# A Nanobody at the Surface of a Pseudomonadaceae NADH:Ubiquinone Oxidoreductase

The target was a sequence from a Pseudomonadaceae NADH:ubiquinone oxidoreductase, possibly a single domain of it. The starting design, a 116-residue nanobody, had no well-defined position against it. All structures and binding changes here came from computation, not experiment.

Target: MRTIRYALILVPFFLLANNPAFAGACLIESDDDQLPIRLCQQNMTIPDNLFHDSFCQPQIPERSFSITEVESCPAGAYGVCVGARTEGVGYQQSIYYYSDADDAKYLQVYCEDVSDGEWQVPAQ

Starting nanobody: QVQLVESGGGLVQPGGRLRLSCAASGFPYDPYIIQWYRQSPGTERELVAAINRDGTVLDYGDSVKGRFTISRDNAKTTVYLEMNSLKPEDTATYYCSALYEGLFYWGRGTQVTVSS

Here is the predicted structure of the unmutated complex.
Amino acid sequence: MRTIRYALILVPFFLLANNPAFAGACLIESDDDQLPIRLCQQNMTIPDNLFHDSFCQPQIPERSFSITEVESCPAGAYGVCVGARTEGVGYQQSIYYYSDADDAKYLQVYCEDVSDGEWQVPAQ
Amino acid sequence: QVQLVESGGGLVQPGGRLRLSCAASGFPYDPYIIQWYRQSPGTERELVAAINRDGTVLDYGDSVKGRFTISRDNAKTTVYLEMNSLKPEDTATYYCSALYEGLFYWGRGTQVTVSS
Repeated sequence: MRTIRYALILVPFFLLANNPAFAGACLIESDDDQLPIRLCQQNMTIPDNLFHDSFCQPQIPERSFSITEVESCPAGAYGVCVGARTEGVGYQQSIYYYSDADDAKYLQVYCEDVSDGEWQVPAQ
Repeated sequence: QVQLVESGGGLVQPGGRLRLSCAASGFPYDPYIIQWYRQSPGTERELVAAINRDGTVLDYGDSVKGRFTISRDNAKTTVYLEMNSLKPEDTATYYCSALYEGLFYWGRGTQVTVSS
């Protein structure tokens, strides 16, 4: 029981961090097949109401978005900005990118130089 | 309220020149990267040029290197594309794009046609 307790508590720290009691991420997809957008914002430190009301709200002129609340971002991202910060506030999230893989080099620079995040290419 | 407006497109003969402008407004902070892309009917979009907030040129597309120059005027929040030695293959809709808060924002595009 003690060994199982340590294994469950210590080992699943990542699972607890990746599975909060609330919806922990938002999947953002555009309706436009000409310039598709597909990304996912995984909450790390943002209060839940603020995350959903302010961070999961993309604004692109003349486009509509589907915003889907999920517990964690789906597999298949070509790049992830881990721990991205918004300028002027200390809140952090991870941003998973699925569309327009040619943008990866610019997203990496933005992630590291502006957001103070870490760019990672997921193993797949 | 975020807006990108391209201008300066038109019809030009081979060997000619054009200057495109991208005016950015409604951004609380200057976008970190502003880019030009182009797309012809039936093709994928192609990167033309990219410039960061401090005016450092990040990239040129291989097909435009040495002929096109990107520059940025942050006082006017405007990015320019000087296009020289234009070829028929440069015919496309040119889009301005800005990277802001981890998202790319796009204008409606301006048409460039290079023809005799």

Nanobody residues are numbered sequentially, not by an antibody scheme. Each mutant was made from, and compared with, the best design up to that point, called the parent sequence.

## 1. p.Leu99Thr

The edit p.Leu99Thr replaced a CDR3 leucine with no assignable partners. The resulting complex was likely looser than the parent's. The mutant also lacked a reliable placement, so contacts could not explain the decline.

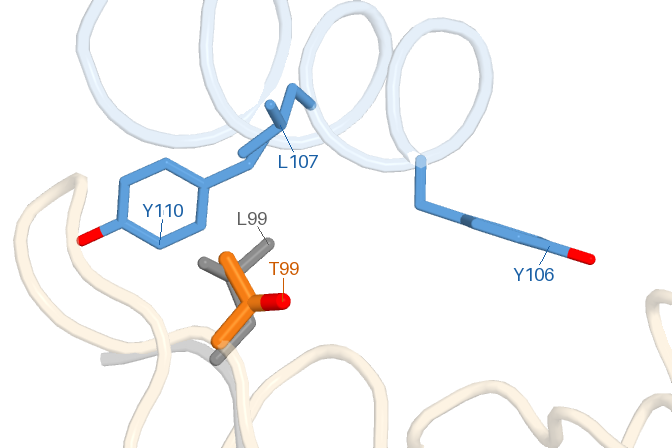
The p.Leu99Thr site with target Tyr106, Leu107 and Tyr110, the old side chain in gray, the new in orange and the target's residues in blue. These views use one predicted model apiece and draw its polar contacts as dashes; the discussion ignores those that don't recur across predictions.

## 2. p.Ala50Ile + p.Leu58Ile + p.Gly102Val

Here p.Ala50Ile + p.Leu58Ile + p.Gly102Val was examined, at two CDR2 positions and one in CDR3, none with known contacts. Predicted binding was diminished. The placement remained uncertain, and the three β-branched replacements could not be judged separately.

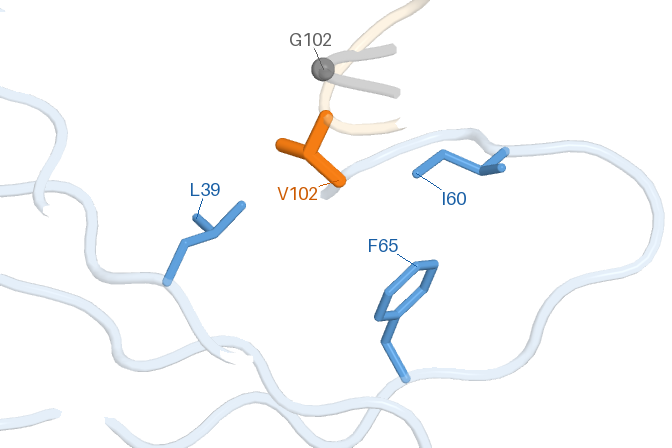
The p.Gly102Val site with target Leu39, Ile60 and Phe65, the old binder superimposed on the new pose.

## 3. p.Leu103Ile

The p.Leu103Ile mutant altered another CDR3 leucine without defined partners. It was predicted to bind more tightly and became the parent sequence. The nanobody now had a definite position, with its Ile103 against target Leu39. Since the two side chains are isomers, shape probably mattered more than hydrophobicity.

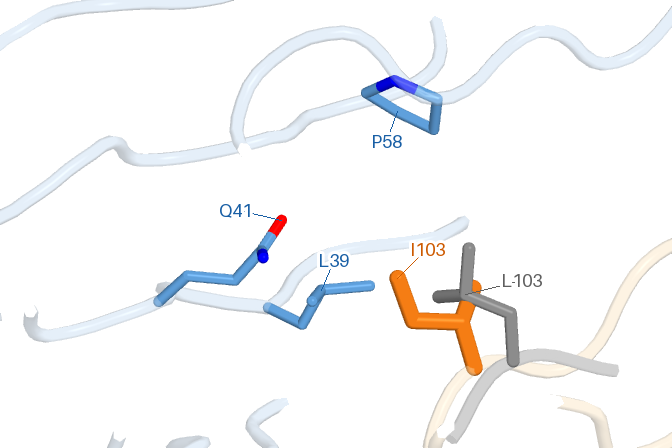
The p.Leu103Ile site with target Leu39, Gln41 and Pro58.

## 4. p.Leu58Phe

The edit p.Leu58Phe enlarged a CDR2 residue resting on target Tyr106. Modelled binding held steady, and the edit was not kept. The ring also reached target Val109, while binder Leu47 gained contact with Tyr106 and binder Gln35 lost it, perhaps an even exchange.

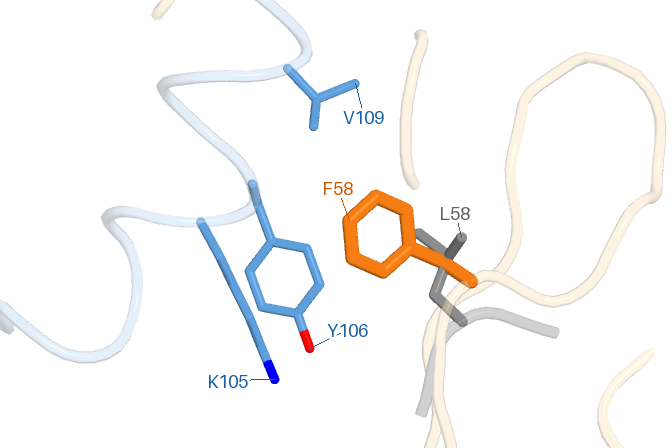
The p.Leu58Phe site with target Lys105, Tyr106 and Val109.

## 5. p.Arg53Tyr + p.Leu99Ile + p.Ile103Gly

The edits p.Arg53Tyr + p.Leu99Ile + p.Ile103Gly changed a CDR2 arginine salt-bridged to target Glu87, a leucine against target Leu107 and Tyr110, and the isoleucine on target Leu39. The computed interaction was severely undermined. The nanobody lost its defined position, plausibly because a charge pair and hydrophobic packing were disturbed together.

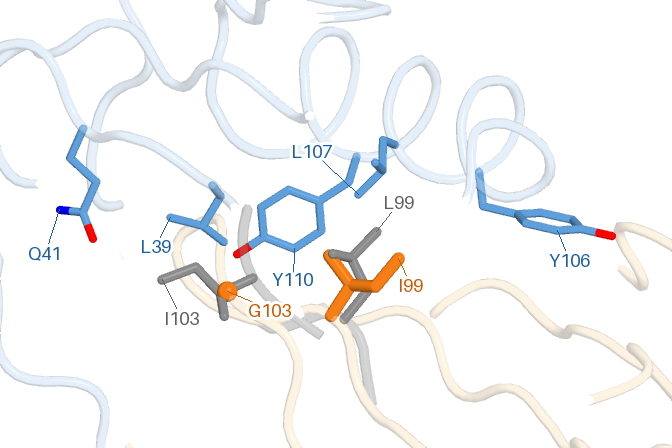
The p.Leu99Ile and p.Ile103Gly sites with target Leu39, Gln41, Tyr106, Leu107 and Tyr110.

## 6. p.Phe104Asn

The edit p.Phe104Asn replaced a CDR3 ring lying against target Asp103 and Leu107. The complex was likely far looser than the parent's, with no dependable arrangement. A small polar amide presumably could not cover the same helical surface.

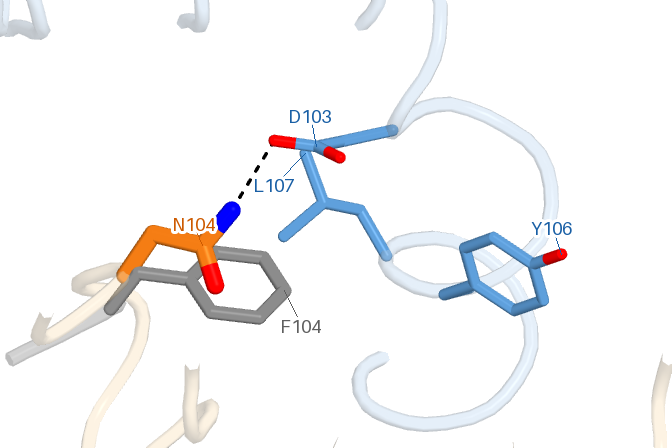
The p.Phe104Asn site with target Asp103, Tyr106 and Leu107.

## 7. p.Phe104His

Here p.Phe104His was examined, again replacing the ring against target Asp103 and Leu107. Predicted binding was diminished, though less than with asparagine, and the placement became uncertain. A polar ring apparently recovered only part of what phenylalanine supplied.

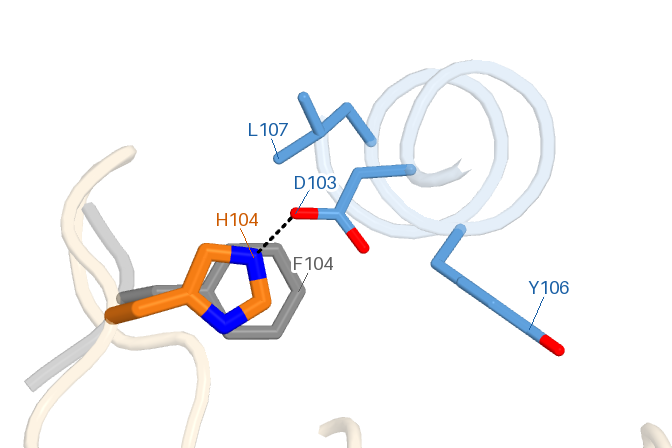
The p.Phe104His site with target Asp103, Tyr106 and Leu107.

## 8. p.Tyr29Met + p.Ile33Leu + p.Gly102Pro

The p.Tyr29Met + p.Ile33Leu + p.Gly102Pro mutant changed two CDR1 residues, touching target Glu87 and Tyr106 respectively, and a glycine whose backbone hydrogen-bonded to target Tyr97 and Tyr110. It was predicted to bind far less tightly and could not be placed reliably. Proline restricts the backbone and lacks an amide hydrogen, making it a plausible but unproven cause.

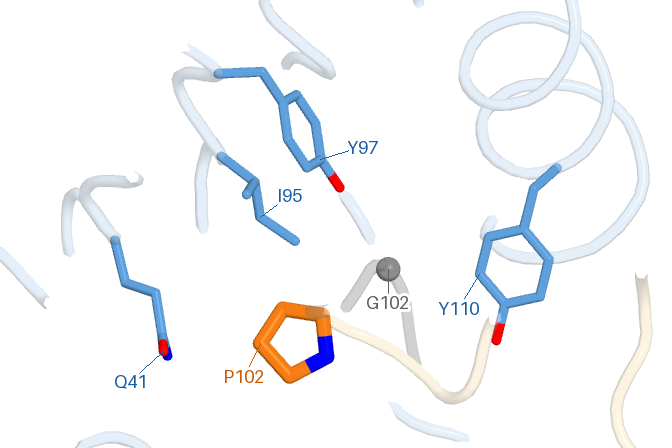
The p.Gly102Pro site with target Gln41, Ile95, Tyr97 and Tyr110.

## 9. p.Gly102Phe

The edit p.Gly102Phe added a ring to the glycine bonded to target Tyr97 and Tyr110. Modelled binding held steady, and the parent was retained. Phenylalanine kept the backbone bond to Tyr97 and met target Ala84, Ile95, Tyr110 and Ser115. Losing the Tyr110 bond, amid contact shifts elsewhere, may have offset this packing.

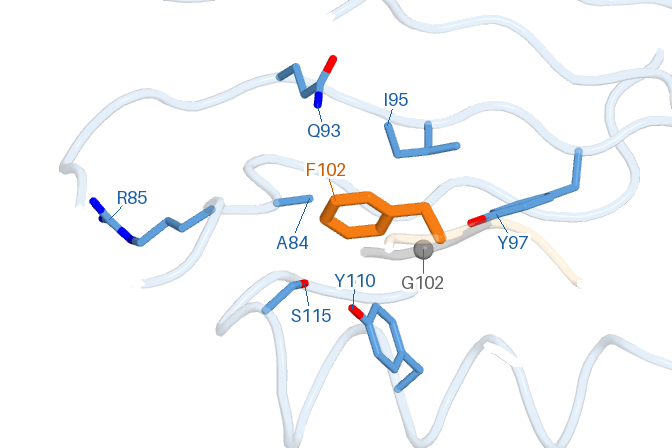
The p.Gly102Phe site with target Ala84, Arg85, Gln93, Ile95, Tyr97, Tyr110 and Ser115.

## 10. p.Tyr32Leu + p.Arg53Lys + p.Leu58Trp

The edits p.Tyr32Leu + p.Arg53Lys + p.Leu58Trp replaced a CDR1 ring on target Val109, Tyr110 and Val114, the arginine paired with target Glu87, and the leucine on target Tyr106. The computed interaction was undermined. With the placement now uncertain, contacts could not show which edit was responsible.

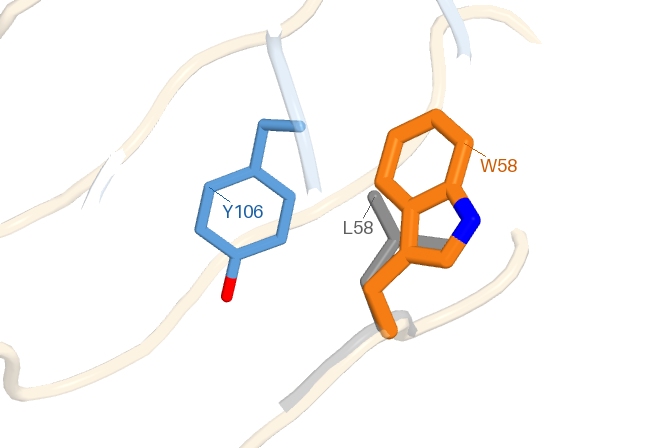
The p.Leu58Trp site with target Tyr106, the mutant superimposed on the earlier design's pose.

## 11. p.Gln35Arg

The edit p.Gln35Arg put a positive charge on a CDR1 residue touching target Tyr106. The complex was likely far tighter, and this mutant became the parent sequence. Arginine kept the Tyr106 contact and formed a salt bridge with target Asp103. That pairing apparently outweighed lost hydrogen bonds from binder Tyr37 to Asp103 and from the binder's Gly107 backbone to target Arg63.

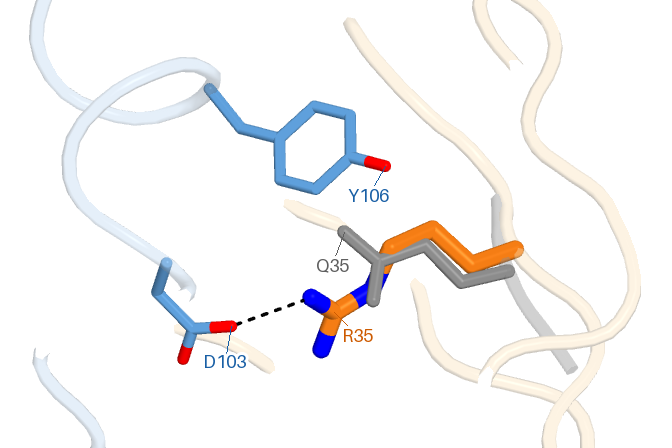
The p.Gln35Arg site with target Asp103 and Tyr106.

## 12. p.Tyr32Phe

Here p.Tyr32Phe was examined, removing the hydroxyl from the ring on target Val109, Tyr110 and Val114. Predicted binding was essentially unaffected, and the parent stood. Phenylalanine kept all these partners, suggesting that the hydroxyl contributed little.

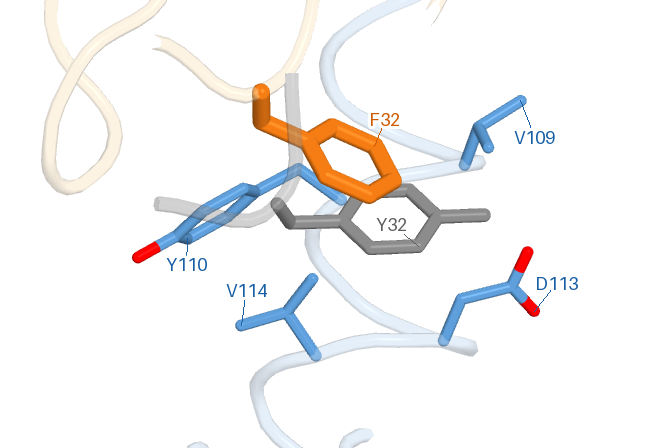
The p.Tyr32Phe site with target Val109, Tyr110, Asp113 and Val114.

## 13. p.Tyr32Gln

The p.Tyr32Gln mutant exchanged the same ring on target Val109, Tyr110 and Val114 for an amide. It was predicted to bind less tightly than the parent. Glutamine still touched Tyr110 and Val114 but missed Val109, and probably suited this nonpolar patch less well.

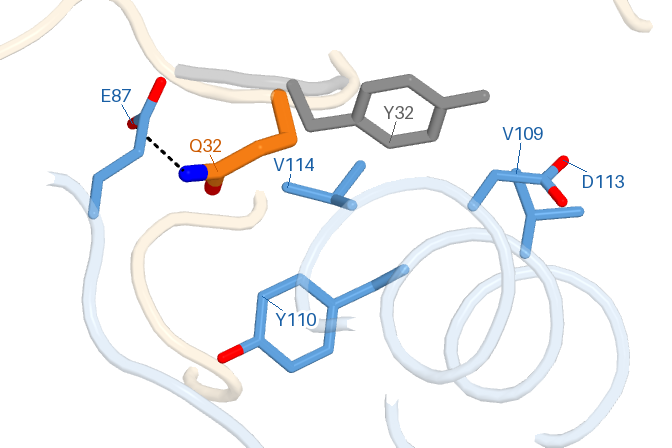
The p.Tyr32Gln site with target Glu87, Val109, Tyr110, Asp113 and Val114.

## 14. p.Asp59Pro

The edit p.Asp59Pro removed a CDR2 carboxylate that formed a salt bridge with target Lys105 and a hydrogen bond with target Tyr106. Modelled binding held steady, and the edit was not adopted. Proline found no lasting partner, and binder Arg35 and Ala50 stopped touching Tyr106. The contacts did not explain this tolerance.

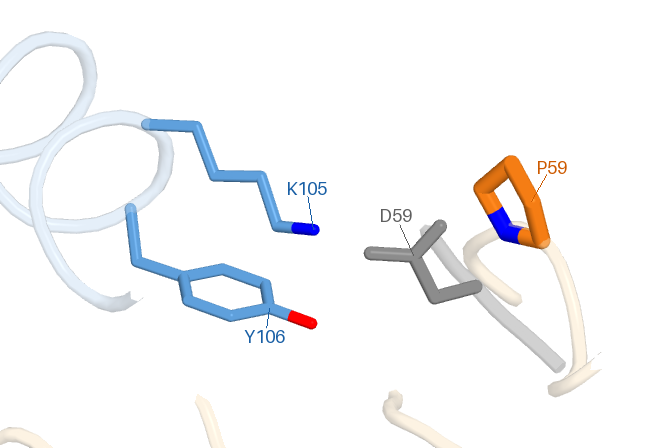
The p.Asp59Pro site with target Lys105 and Tyr106.

## 15. p.Gly102Phe

The edit p.Gly102Phe was repeated in the Arg35 parent, where the glycine backbone still bonded to target Tyr97 and Tyr110. The computed interaction was undisturbed, and glycine stayed. The ring again met target Ala84, Ile95, Tyr110 and Ser115, with only the Tyr97 bond surviving. The site evidently had room for bulk without rewarding it.

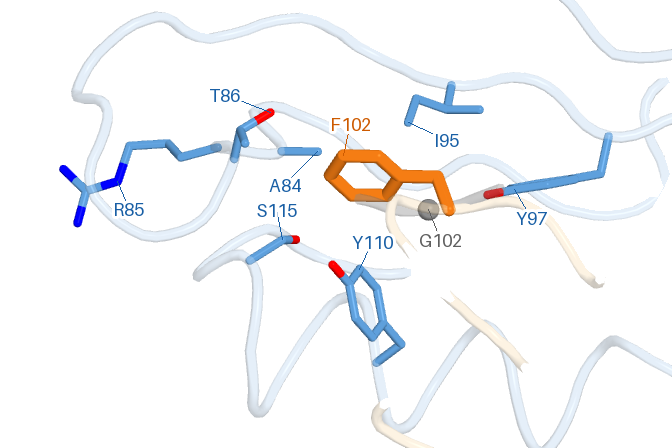
The p.Gly102Phe site with target Ala84, Arg85, Thr86, Ile95, Tyr97, Tyr110 and Ser115.

## 16. p.Tyr29Ser + p.Tyr32Phe + p.Leu58Phe

The edits p.Tyr29Ser + p.Tyr32Phe + p.Leu58Phe changed the ring on target Glu87, the ring on target Val109, Tyr110 and Val114, and a leucine now only grazing target Tyr106. The complex was likely tighter, and all three edits entered the parent sequence.

Binder Ser29 had no lasting partner, Phe32 kept its contacts, and Phe58 spread across target Lys105, Tyr106 and Val109. Binder Leu99 also reached target Tyr106 and Arg108 bonded to target Gln34, while Ile103 left target Leu39. Broader coverage of the helix may have helped, but no single edit could be credited: each phenylalanine had been neutral alone, Phe58 in an earlier parent, and the serine was never tested separately.

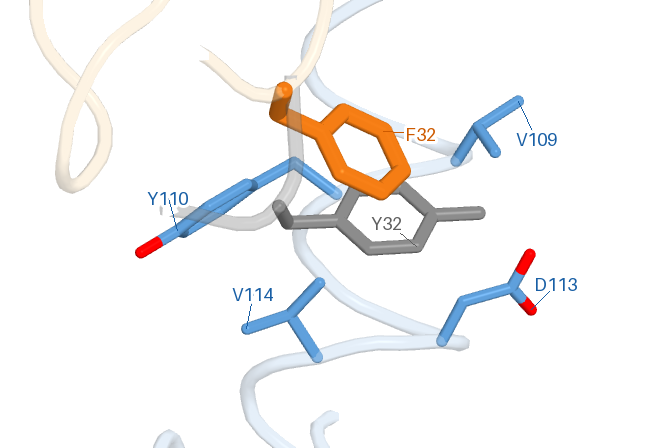
The p.Tyr32Phe site with target Val109, Tyr110, Asp113 and Val114.

## 17. p.Arg35Gln + p.Glu101Gln + p.Gly102Pro

Here p.Arg35Gln + p.Glu101Gln + p.Gly102Pro was examined. The arginine had engaged target Asp103 and Tyr106, the CDR3 glutamate had brushed target Tyr110, and the glycine had lightly touched target Tyr97, Leu107 and Tyr110. Predicted binding was greatly diminished, and the placement became unreliable. Losing the salt bridge probably contributed, given mutant 11, though the other edits may have too.

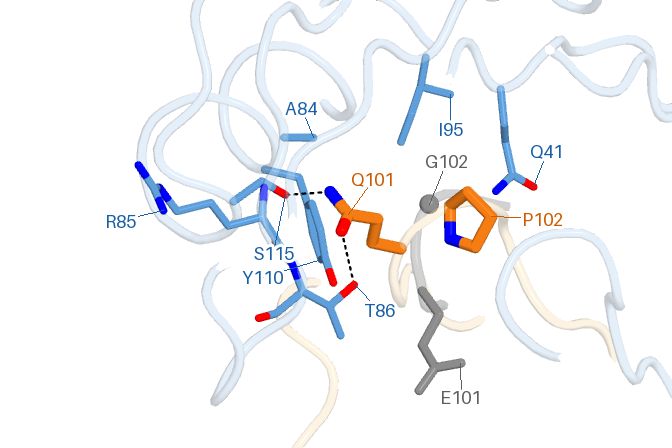
The p.Glu101Gln and p.Gly102Pro sites with target Gln41, Ala84, Arg85, Thr86, Ile95, Tyr110 and Ser115.

## The resulting design and the target's preferences

Mutant 16 was the best overall, carrying p.Tyr29Ser + p.Tyr32Phe + p.Gln35Arg + p.Leu58Phe + p.Leu103Ile. Its interface was modelled with confidence, and its predicted binding far exceeded that of the starting design.

Final nanobody: QVQLVESGGGLVQPGGRLRLSCAASGFPSDPFIIRWYRQSPGTERELVAAINRDGTVFDYGDSVKGRFTISRDNAKTTVYLEMNSLKPEDTATYYCSALYEGIFYWGRGTQVTVSS

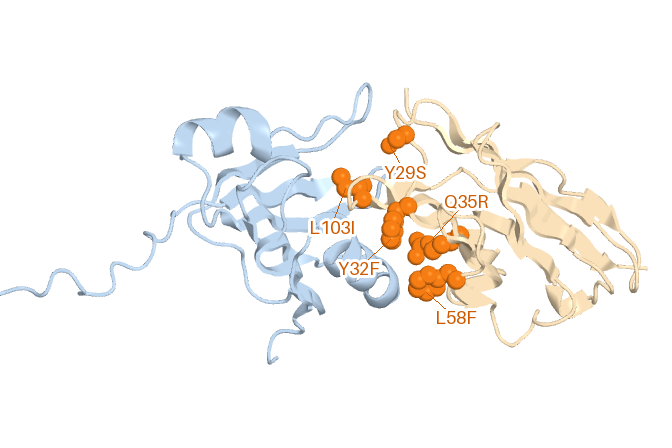
The whole final complex, with the target in pale blue, the binder in pale orange and the side chains that differ from the start as orange spheres.

The predictions favored nonpolar coverage of the target's helical surface around Tyr106, anchored by binder Arg35 pairing with target Asp103. They favored an aromatic ring at binder position 32 over target Val109, Tyr110 and Val114, phenylalanine at 104 against target Leu107, and isoleucine at 103, which finally lay against target Ile37. Binder Ile33, Ala50, Phe58 and Leu99 also gathered around target Tyr106, while framework Trp106 and Arg108 held the target loop at Gln34.

The predictions disfavored the polar replacements tried at binder positions 32, 99 and 104. Proline at 102 was suspect, though tested only alongside other edits. Neither a ring at 102 nor the salt bridge from binder Asp59 to target Lys105 brought a clear predicted advantage.